A lysine on one strand of the target, a BolA family protein from Halobacteria, stands out in this site: the starting antibody Fv meets it with two aromatic rings and a salt bridge.

Target sequence: MDSAEVEAQIESEIPDATATVSLPRTPDENHEDSHFAAVIVSPAFENKSLVEQHELVYDALGDAMTTEIHALEMKTYTPDEYDQTASVE

Starting Fv: VH: QVQLVQSGAEVKKPGSSVKVSCKASGGSFSIYAMHWVRQAPGQGLEWMGEIFPAYGQTDYNQRFKGRVTITADESTSTAYMELSSLRSEDTAVYYCARALSPYYRGVLDIWGQGTLVTVSS VL: DIVMTQTPLSLSVTPGQPASISCRSSQSLLNIFGDYSLHWYLQKPGQSPQLLIYEASNRASGVPDRFSGSGSGTDFTLKISRVEAEDVGVYYCMQYLEFVITFGQGTKLEIK

Predicted starting complex, target first:
Amino acid sequence: MDSAEVEAQIESEIPDATATVSLPRTPDENHEDSHFAAVIVSPAFENKSLVEQHELVYDALGDAMTTEIHALEMKTYTPDEYDQTASVE
Amino acid sequence: QVQLVQSGAEVKKPGSSVKVSCKASGGSFSIYAMHWVRQAPGQGLEWMGEIFPAYGQTDYNQRFKGRVTITADESTSTAYMELSSLRSEDTAVYYCARALSPYYRGVLDIWGQGTLVTVSS
Amino acid sequence: DIVMTQTPLSLSVTPGQPASISCRSSQSLLNIFGDYSLHWYLQKPGQSPQLLIYEASNRASGVPDRFSGSGSGTDFTLKISRVEAEDVGVYYCMQYLEFVITFGQGTKLEIK
């Protein structure tokens, strides 16, 4: 599974989601490209705890979380929260 | 308020194994990365590895060449680090440390009190 | 491995004076989130390490505002605007960008 496939699966399963997925760390000769980092923005995260938001992403990825993805680091945002990070000034 | 309490000091012979425990209390355990860091006497900090308890995902410092095993038991909120084939160079204080948040997985916020492991013949 | 180099390795400061500790990495520490994966810890004598600064410039909870972090790319600085007696100990920088996480060698701060 590559970053684009992880993005597409998150975006297809979570309502109105935008996912940006890439590698969290510089690969080396001993590590595979199965470590991912994600920034995920969706109104589906509104009024949810951090745990609930992470569980939504796991549900969206399904079996891939235990079979194809070795690690997923992520930041989850509501659209309003994300606008605040982008509007820092 | 989260606290990490580690098992007591141990004296071991070369070639044996040690398993250090780290019990979290006062907060969530499963979605916070738990790290293990050691410090030999008079020396700096050395990262050993991490676990993400909810998914059992681990990463290890290759310098230990597979001698380290990190596990977690969500039901008791306890992480474990086992170091096998002990050498005198493994004499150190072993710390557990919990991530600041699920977002800041590599930011070591809460530290245990440390466990002295002495390896001598 | 990313090599983390601290300077100086030892620092002796008159109380009330500023102190500055440098940390240099062998490659950029910019992560995918647009943050620098560079963190600062203090180990006071006889204690466990404690978090001071995360992601180059954010003070951890309870850390006095006389501590500040700055820098980008490969060059980072921890500053103490006015050193106090409780600031003695060994300061470490750490990176969490590479799979093998590494610390700097430490900088021992003493009061003279």
């Amino acid at each position: 599974m590559d970053s684009a496939e992880v993005e597409a699966q998150i975006e297809s399963e979570i309502p109105d989601a935008t996912a940006t997925v890439s590698l969290p760390r510089t690969p080396d000769e001993n590590h595979e490209d199965s470590h991912f980092a994600a920034v995920i923005v969706s109104p589906a995260f509104e009024n949810k705890s951090l745990v609930e938001q992470h569980e939504l992403v796991y549900d969206a990825l399904g079996d891939a979380m235990t079979t194809e993805i070795h690690a997923l680091e992520m930041k989850t945002y509501t659209p309003d929260e994300y606008d605040q990070t982008a509007s820092v000034e | 308020q989260v606290q990490l309490v580690q098992s007591g000091a141990e004296v071991k012979k070369p070639g044996s194994s040690v398993k250090v425990s780290c019990k979290a209390s006062g907060g969530s355990f499963s979605i916070y990365a738990m790290h293990w860091v050691r410090q030999a006497p008079g020396q700096g900090l050395e990262w050993m590895g991490e676990i993400f308890p909810a998914y059992g995902q681990t990463d290890y410092n290759q310098r230990f060449k597979g001698r380290v095993t990190i596990t977690a038991d969500e039901s008791t909120s306890t992480a474990y680090m086992e170091l096998s084939s002990l050498r005198s160079e493994d004499t150190a204080v072993y710390y557990c440390a919990r991530a600041l948040s699920p977002y800041y997985r590599g930011v070591l916020d809460i530290w245990g009190q440390g466990t002295l492991v002495t390896v001598s013949s | 491995d990313i090599v983390m180099t601290q300077t100086p390795l030892s620092l002796s400061v008159t109380p009330g004076q500023p102190a500055s500790i440098s940390c240099r990495s062998s490659q950029s520490l910019l992560n995918i989130f647009g943050d620098y994966s560079l963190h600062w810890y203090l180990q006071k004598p006889g204690q466990s390490p404690q978090l001071l600064i995360y992601e180059a410039s954010n003070r951890a909870s309870g850390v006095p505002d006389r501590f500040s972090g700055s820098g980008s790319g490969t060059d980072f600085t921890l500053k103490i605007s006015r050193v106090e007696a409780e600031d003695v100990g060994v300061y470490y920088c750490m990176q969490y960008l590479e799979f093998v996480i590494t610390f700097g060698q430490g900088t021992k701060l003493e009061i003279k």

All structures and binding outcomes here come from calculation rather than experiment. Residues are numbered sequentially along each chain, not by an antibody scheme.

## Step 1: heavy-chain 105

Heavy-chain Arg105 rests against target Glu73, so what follows from changing Arg105 to Glu? Predicted affinity falls sharply, and the starting design remains the current lead. No reliable pose emerges, plausibly because two acids now repel each other.

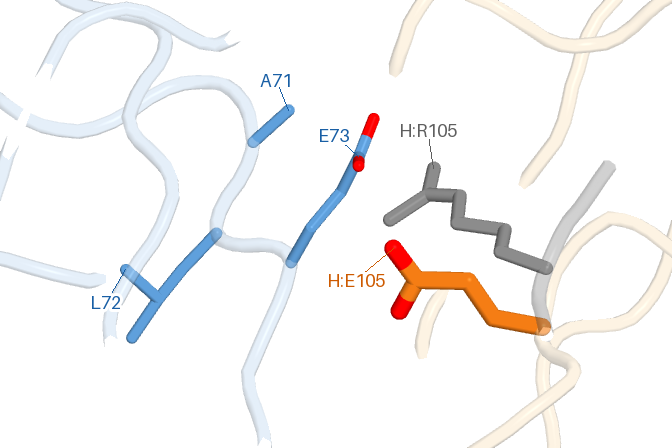
Heavy-chain Arg105 to Glu, with the old side chain gray, the new one orange, and target Ala71, Leu72 and Glu73 blue. Only one of the repeated predictions is pictured each time, with dashes for its possible hydrogen bonds; only those that persist from model to model count as bonds in the text.

## Step 2: heavy-chain 58

The backbone of heavy-chain Thr58 hydrogen-bonds to target His70. Does Thr58 to Leu matter? Predicted affinity hardly moves, so Thr stays. Although heavy-chain Asp59 loses its bond to target His35, the backbone bond survives, presumably because it needs no particular side chain.

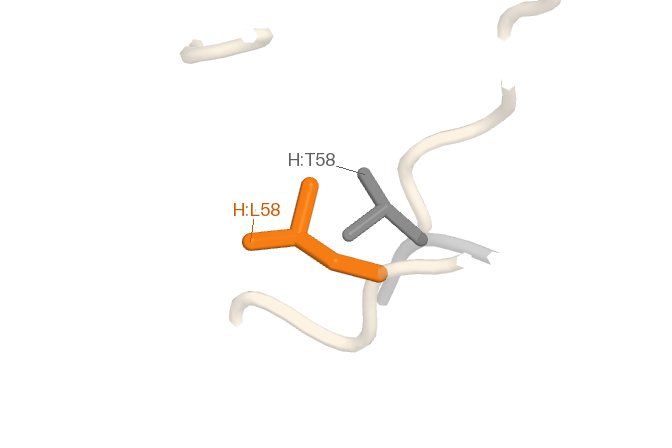
Heavy-chain Thr58 to Leu, with no target residue near enough to draw.

## Step 3: light-chain 33

Light-chain Phe33 covers target Ala37, Val39, Met74 and Lys75. How does Phe33 to Ile fare? It underperforms in silico and is dropped. The variant cannot be placed with confidence; this strand surface may need a broad, flat ring.

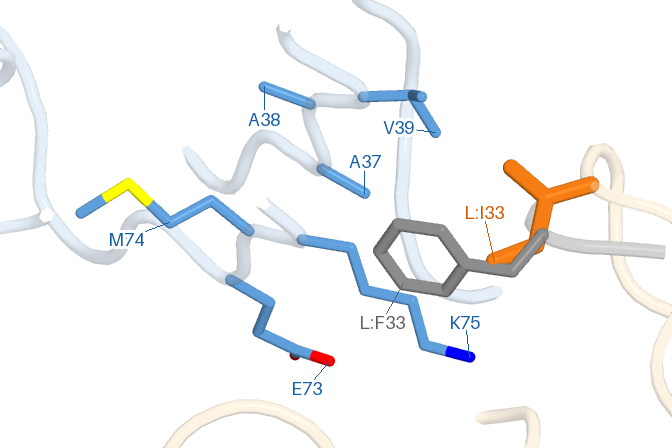
Light-chain Phe33 to Ile, laid onto the earlier pose, near target Ala37, Val39, Met74 and Lys75.

## Step 4: light-chain 97

Light-chain Leu97 only grazes target Pro24 and Arg25. What comes of Leu97 to Val? Predicted affinity rises, and this becomes the current lead. Val makes no lasting target contact, but heavy-chain Asp59 gains a salt bridge to target Arg25 and packing against His35. Heavy-chain Pro102 reaches target Val51, while light-chain Phe99 leaves target His31. The benefit appears indirect, perhaps from loops settling differently.

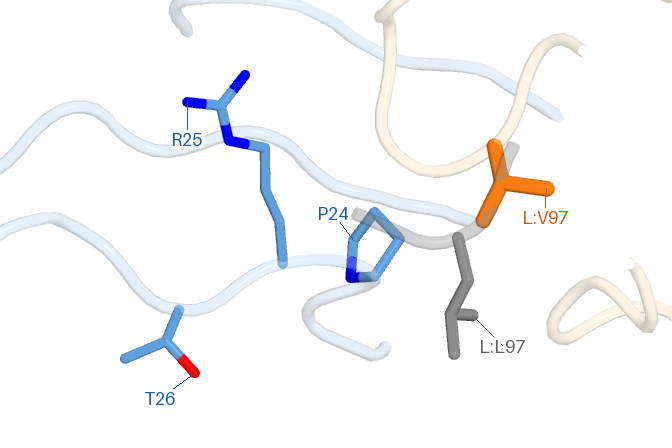
Light-chain Leu97 to Val, near target Pro24, Arg25 and Thr26.

## Step 5: heavy-chain 105

Heavy-chain Arg105 now hydrogen-bonds to the backbone of target Leu72 as well as touching Glu73. What about Arg105 to Thr? The variant underperforms badly in silico, so Arg stays. Again there is no trustworthy pose. Since Thr is neutral, losing arginine's reach and charge probably matters beyond any repulsion.

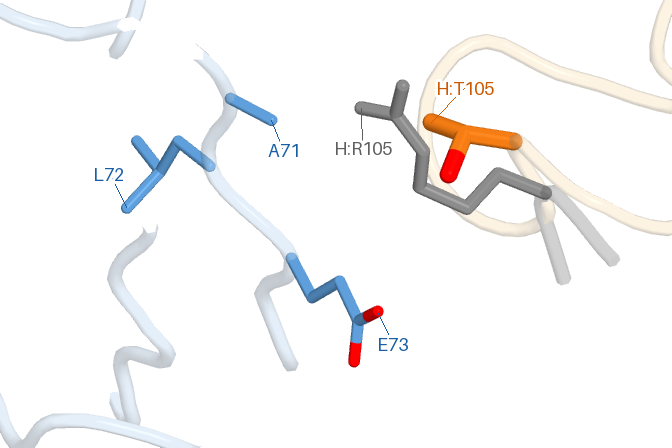
Heavy-chain Arg105 to Thr, near target Ala71, Leu72 and Glu73.

## Step 6: heavy-chain 59

Heavy-chain Asp59 forms a salt bridge with target Arg25 and hydrogen bonds with His35 and His70. What does Asp59 to Arg do? Predicted affinity falls, and Asp is kept. Arg still bonds to target His35, but the bridge goes, as does heavy-chain Thr58's bond to target His70. A long cation likely sits poorly beside the target's arginine.

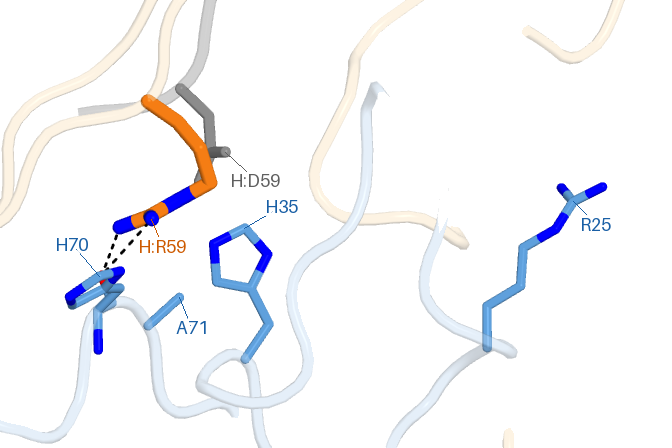
Heavy-chain Asp59 to Arg, near target Arg25, His35 and His70.

## Step 7: heavy-chain 59

With the same target partners, Arg25, His35 and His70, how does heavy-chain Asp59 to Ser compare? It underperforms in silico and is set aside. Ser scarcely reaches target His35, and heavy-chain Thr58's backbone bond is lost, though light-chain Phe33 picks up target Ala38. Ser may offer too little polar reach.

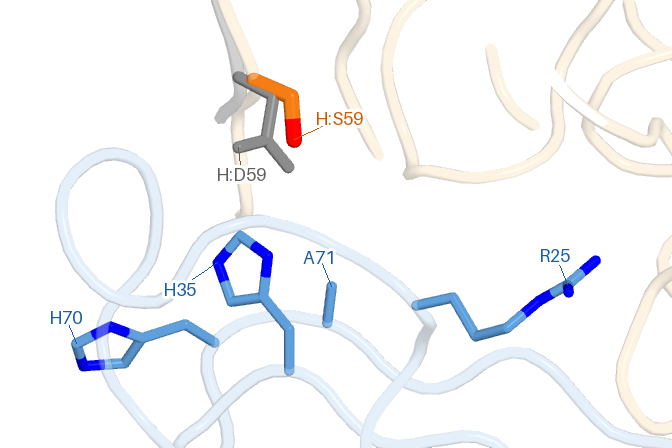
Heavy-chain Asp59 to Ser, near target Arg25, His35 and His70.

## Step 8: light-chain 99

Light-chain Phe99 nestles among target Pro24, His35, Ala71 and Glu73. What happens with Phe99 to Met? Predicted affinity falls, so Phe remains. Met touches the same residues, yet heavy-chain Asp59 loses target His35 and heavy-chain Arg105 stops packing against target Glu73. The rigid ring may hold its neighbours in place.

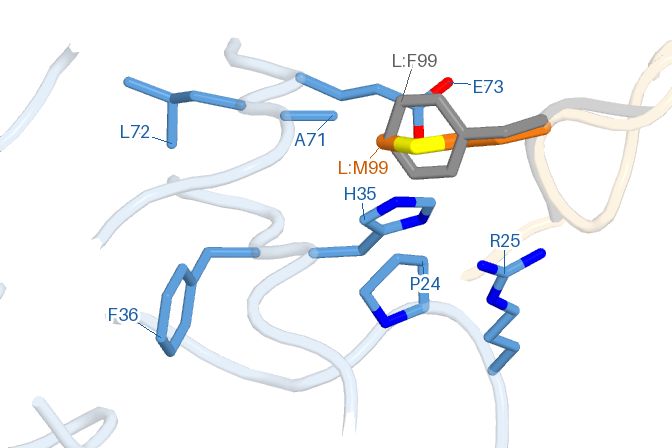
Light-chain Phe99 to Met, near target Pro24, His35, Ala71 and Glu73.

## Step 9: light-chain 98

Light-chain Glu98 leans on target Arg25 and bonds to it through its own backbone. Does Glu98 to Tyr make a difference? The two run about level in silico, and Glu stays. Tyr lies against target Pro24 and Arg25 without that bond. Heavy-chain Tyr103 gains target Leu50 and His54, while light-chain Phe33 loses target Ala37, so the shifts may cancel.

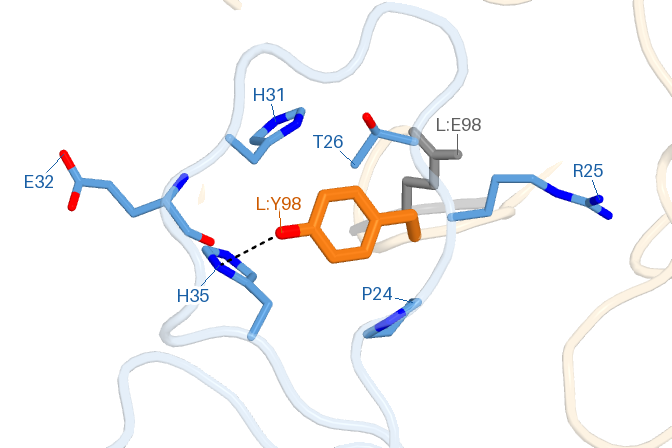
Light-chain Glu98 to Tyr, near target Pro24 and Arg25.

## Step 10: heavy-chain 54

Heavy-chain Ala54 has no consistent contact with the target. Where does Ala54 to Lys take us? It outperforms in silico and becomes the current lead. Lys pairs with target Glu55 and lies along Tyr58, so length and charge seem to suit this helix. Light-chain Glu55 also gains a bridge to target Lys75. Heavy-chain Tyr103 trades target Met74 for Leu50, and heavy-chain Pro102 leaves target Val51.

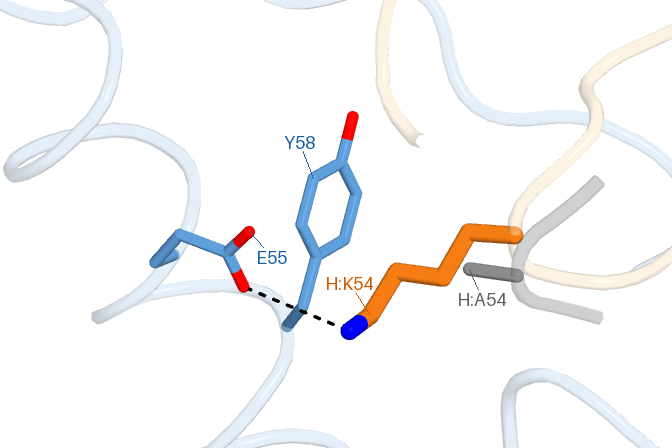
Heavy-chain Ala54 to Lys, near target Glu55 and Tyr58.

## Step 11: heavy-chain 59

Heavy-chain Asp59 holds target Arg25 and His35. What is the effect of Asp59 to Gly? Predicted affinity falls, and the change is discarded. Gly makes no stable contact, heavy-chain Gln57 and Thr58 lose their bonds to target His70, and light-chain Glu55 loses its bridge. A side chain here probably steadies the polar network.

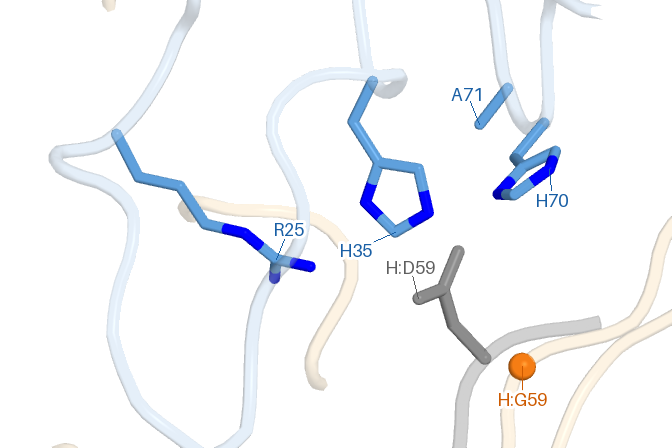
Heavy-chain Asp59 to Gly, near target Arg25, His35 and His70.

## Step 12: heavy-chain 102

Heavy-chain Pro102 sits against target His54. How does the design respond to Pro102 to Phe? It underperforms in silico, leaving Pro in place. Phe keeps that contact and the light chain gains bonds to target Arg25, but heavy-chain Lys54 and light-chain Glu55 lose their salt bridges, and heavy-chain Gln57 its bond to target His70. The bulk may shift the whole fit.

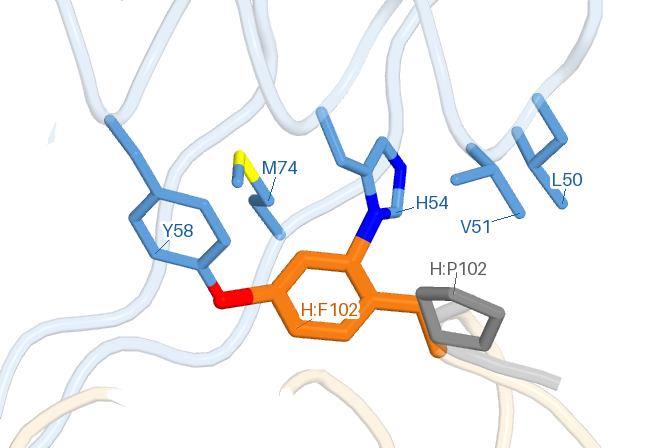
Heavy-chain Pro102 to Phe, near target Leu50, Val51 and His54.

## Step 13: heavy-chain 103

Heavy-chain Tyr103 touches target Leu50 and Lys75. What should we expect from Tyr103 to Asp? Predicted affinity rises, making this the current lead. Asp keeps both contacts and hydrogen-bonds to target His54, while heavy-chain Arg105 bonds to the backbone of target Leu72. A short polar group appears to suit the histidine.

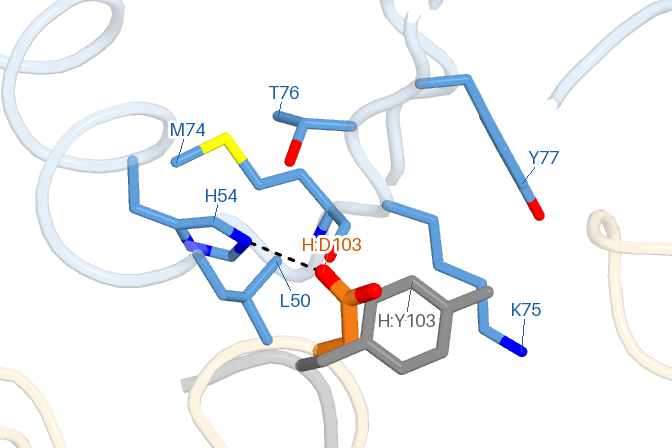
Heavy-chain Tyr103 to Asp, near target Leu50, His54 and Lys75.

## Step 14: heavy-chain 102

Heavy-chain Pro102 now meets target Leu50 and His54. And if we change Pro102 to Val? Predicted affinity holds about steady, and Pro is retained. Val keeps both contacts, while heavy-chain Ile31 and Tyr32 reach target Glu55 and Val51, respectively. Compact size seems to count more than proline's ring.

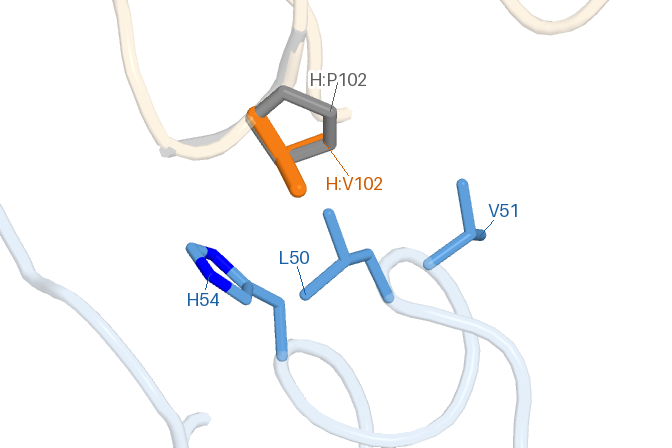
Heavy-chain Pro102 to Val, near target Leu50, Val51 and His54.

## Step 15: heavy-chain 59

Heavy-chain Asp59 still bridges to target Arg25 and bonds to His35. How does Asp59 to Gln turn out? It roughly ties in silico, so Asp stays. Gln keeps the histidine bond without the bridge, suggesting that charge is dispensable. Bonds to target His70 are lost, perhaps offset as heavy-chain Tyr32 meets target Val51 and heavy-chain Asp103 bonds to the backbone of target Thr76.

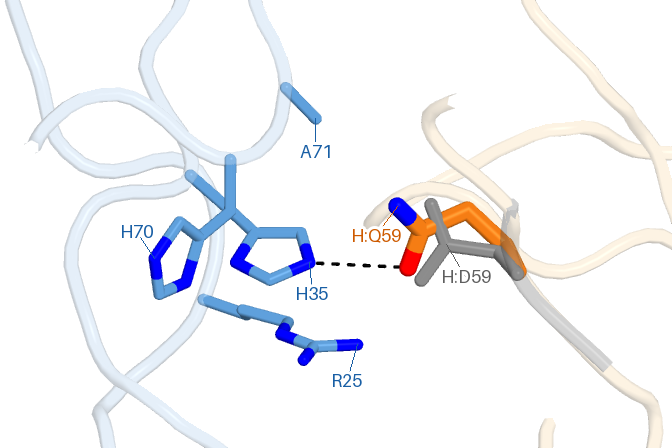
Heavy-chain Asp59 to Gln, near target Arg25, His35 and His70.

## Step 16: heavy-chain 103

Heavy-chain Asp103 touches target Leu50 and Lys75 and bonds to His54. What does Asp103 to Ser bring? Predicted affinity is essentially unchanged, and Asp remains. Ser keeps only the hydrogen bond, which suggests that this bond matters more than charge or packing.

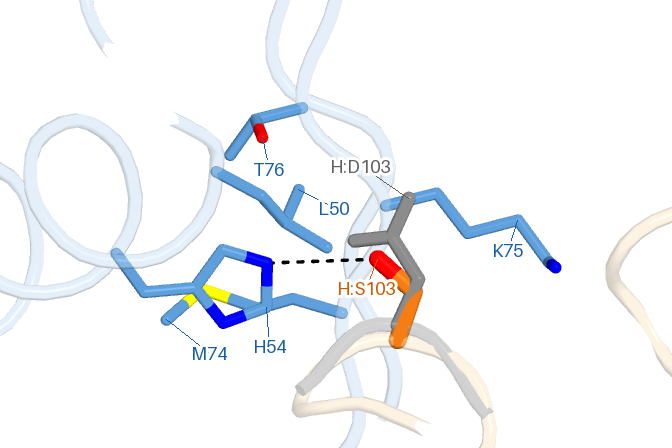
Heavy-chain Asp103 to Ser, near target Leu50, His54 and Lys75.

## What the target wants

The best design carries light-chain Leu97 to Val, heavy-chain Ala54 to Lys and heavy-chain Tyr103 to Asp. It far outperforms the start in silico, with a confidently modelled interface.

Final Fv: VH: QVQLVQSGAEVKKPGSSVKVSCKASGGSFSIYAMHWVRQAPGQGLEWMGEIFPKYGQTDYNQRFKGRVTITADESTSTAYMELSSLRSEDTAVYYCARALSPDYRGVLDIWGQGTLVTVSS VL: DIVMTQTPLSLSVTPGQPASISCRSSQSLLNIFGDYSLHWYLQKPGQSPQLLIYEASNRASGVPDRFSGSGSGTDFTLKISRVEAEDVGVYYCMQYVEFVITFGQGTKLEIK

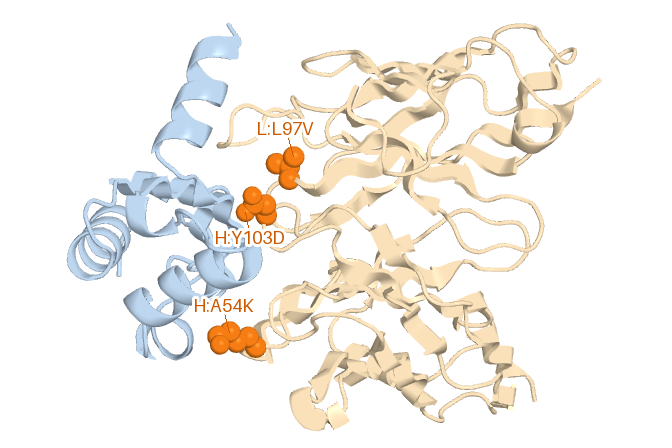
The final complex, with the target pale blue, the binder pale orange and the changed side chains as orange spheres.

Along the target's strands, the predictions favor heavy-chain Arg105 beside target Leu72 and Glu73, aromatic rings at light-chain 33 and 99, and light-chain acids around target Lys75. Against the helix, they favor heavy-chain Lys54 for target Glu55, a compact residue at heavy-chain 102, and a short hydrogen-bonding partner for target His54 at heavy-chain 103. Near target Arg25 and His35, they prefer Asp or Gln at heavy-chain 59 and Val over Leu at light-chain 97.

They argue most strongly against replacing heavy-chain Arg105, and also against aliphatic substitutes for the two phenylalanines, a bulky ring at heavy-chain 102, and a tiny or positive residue at heavy-chain 59.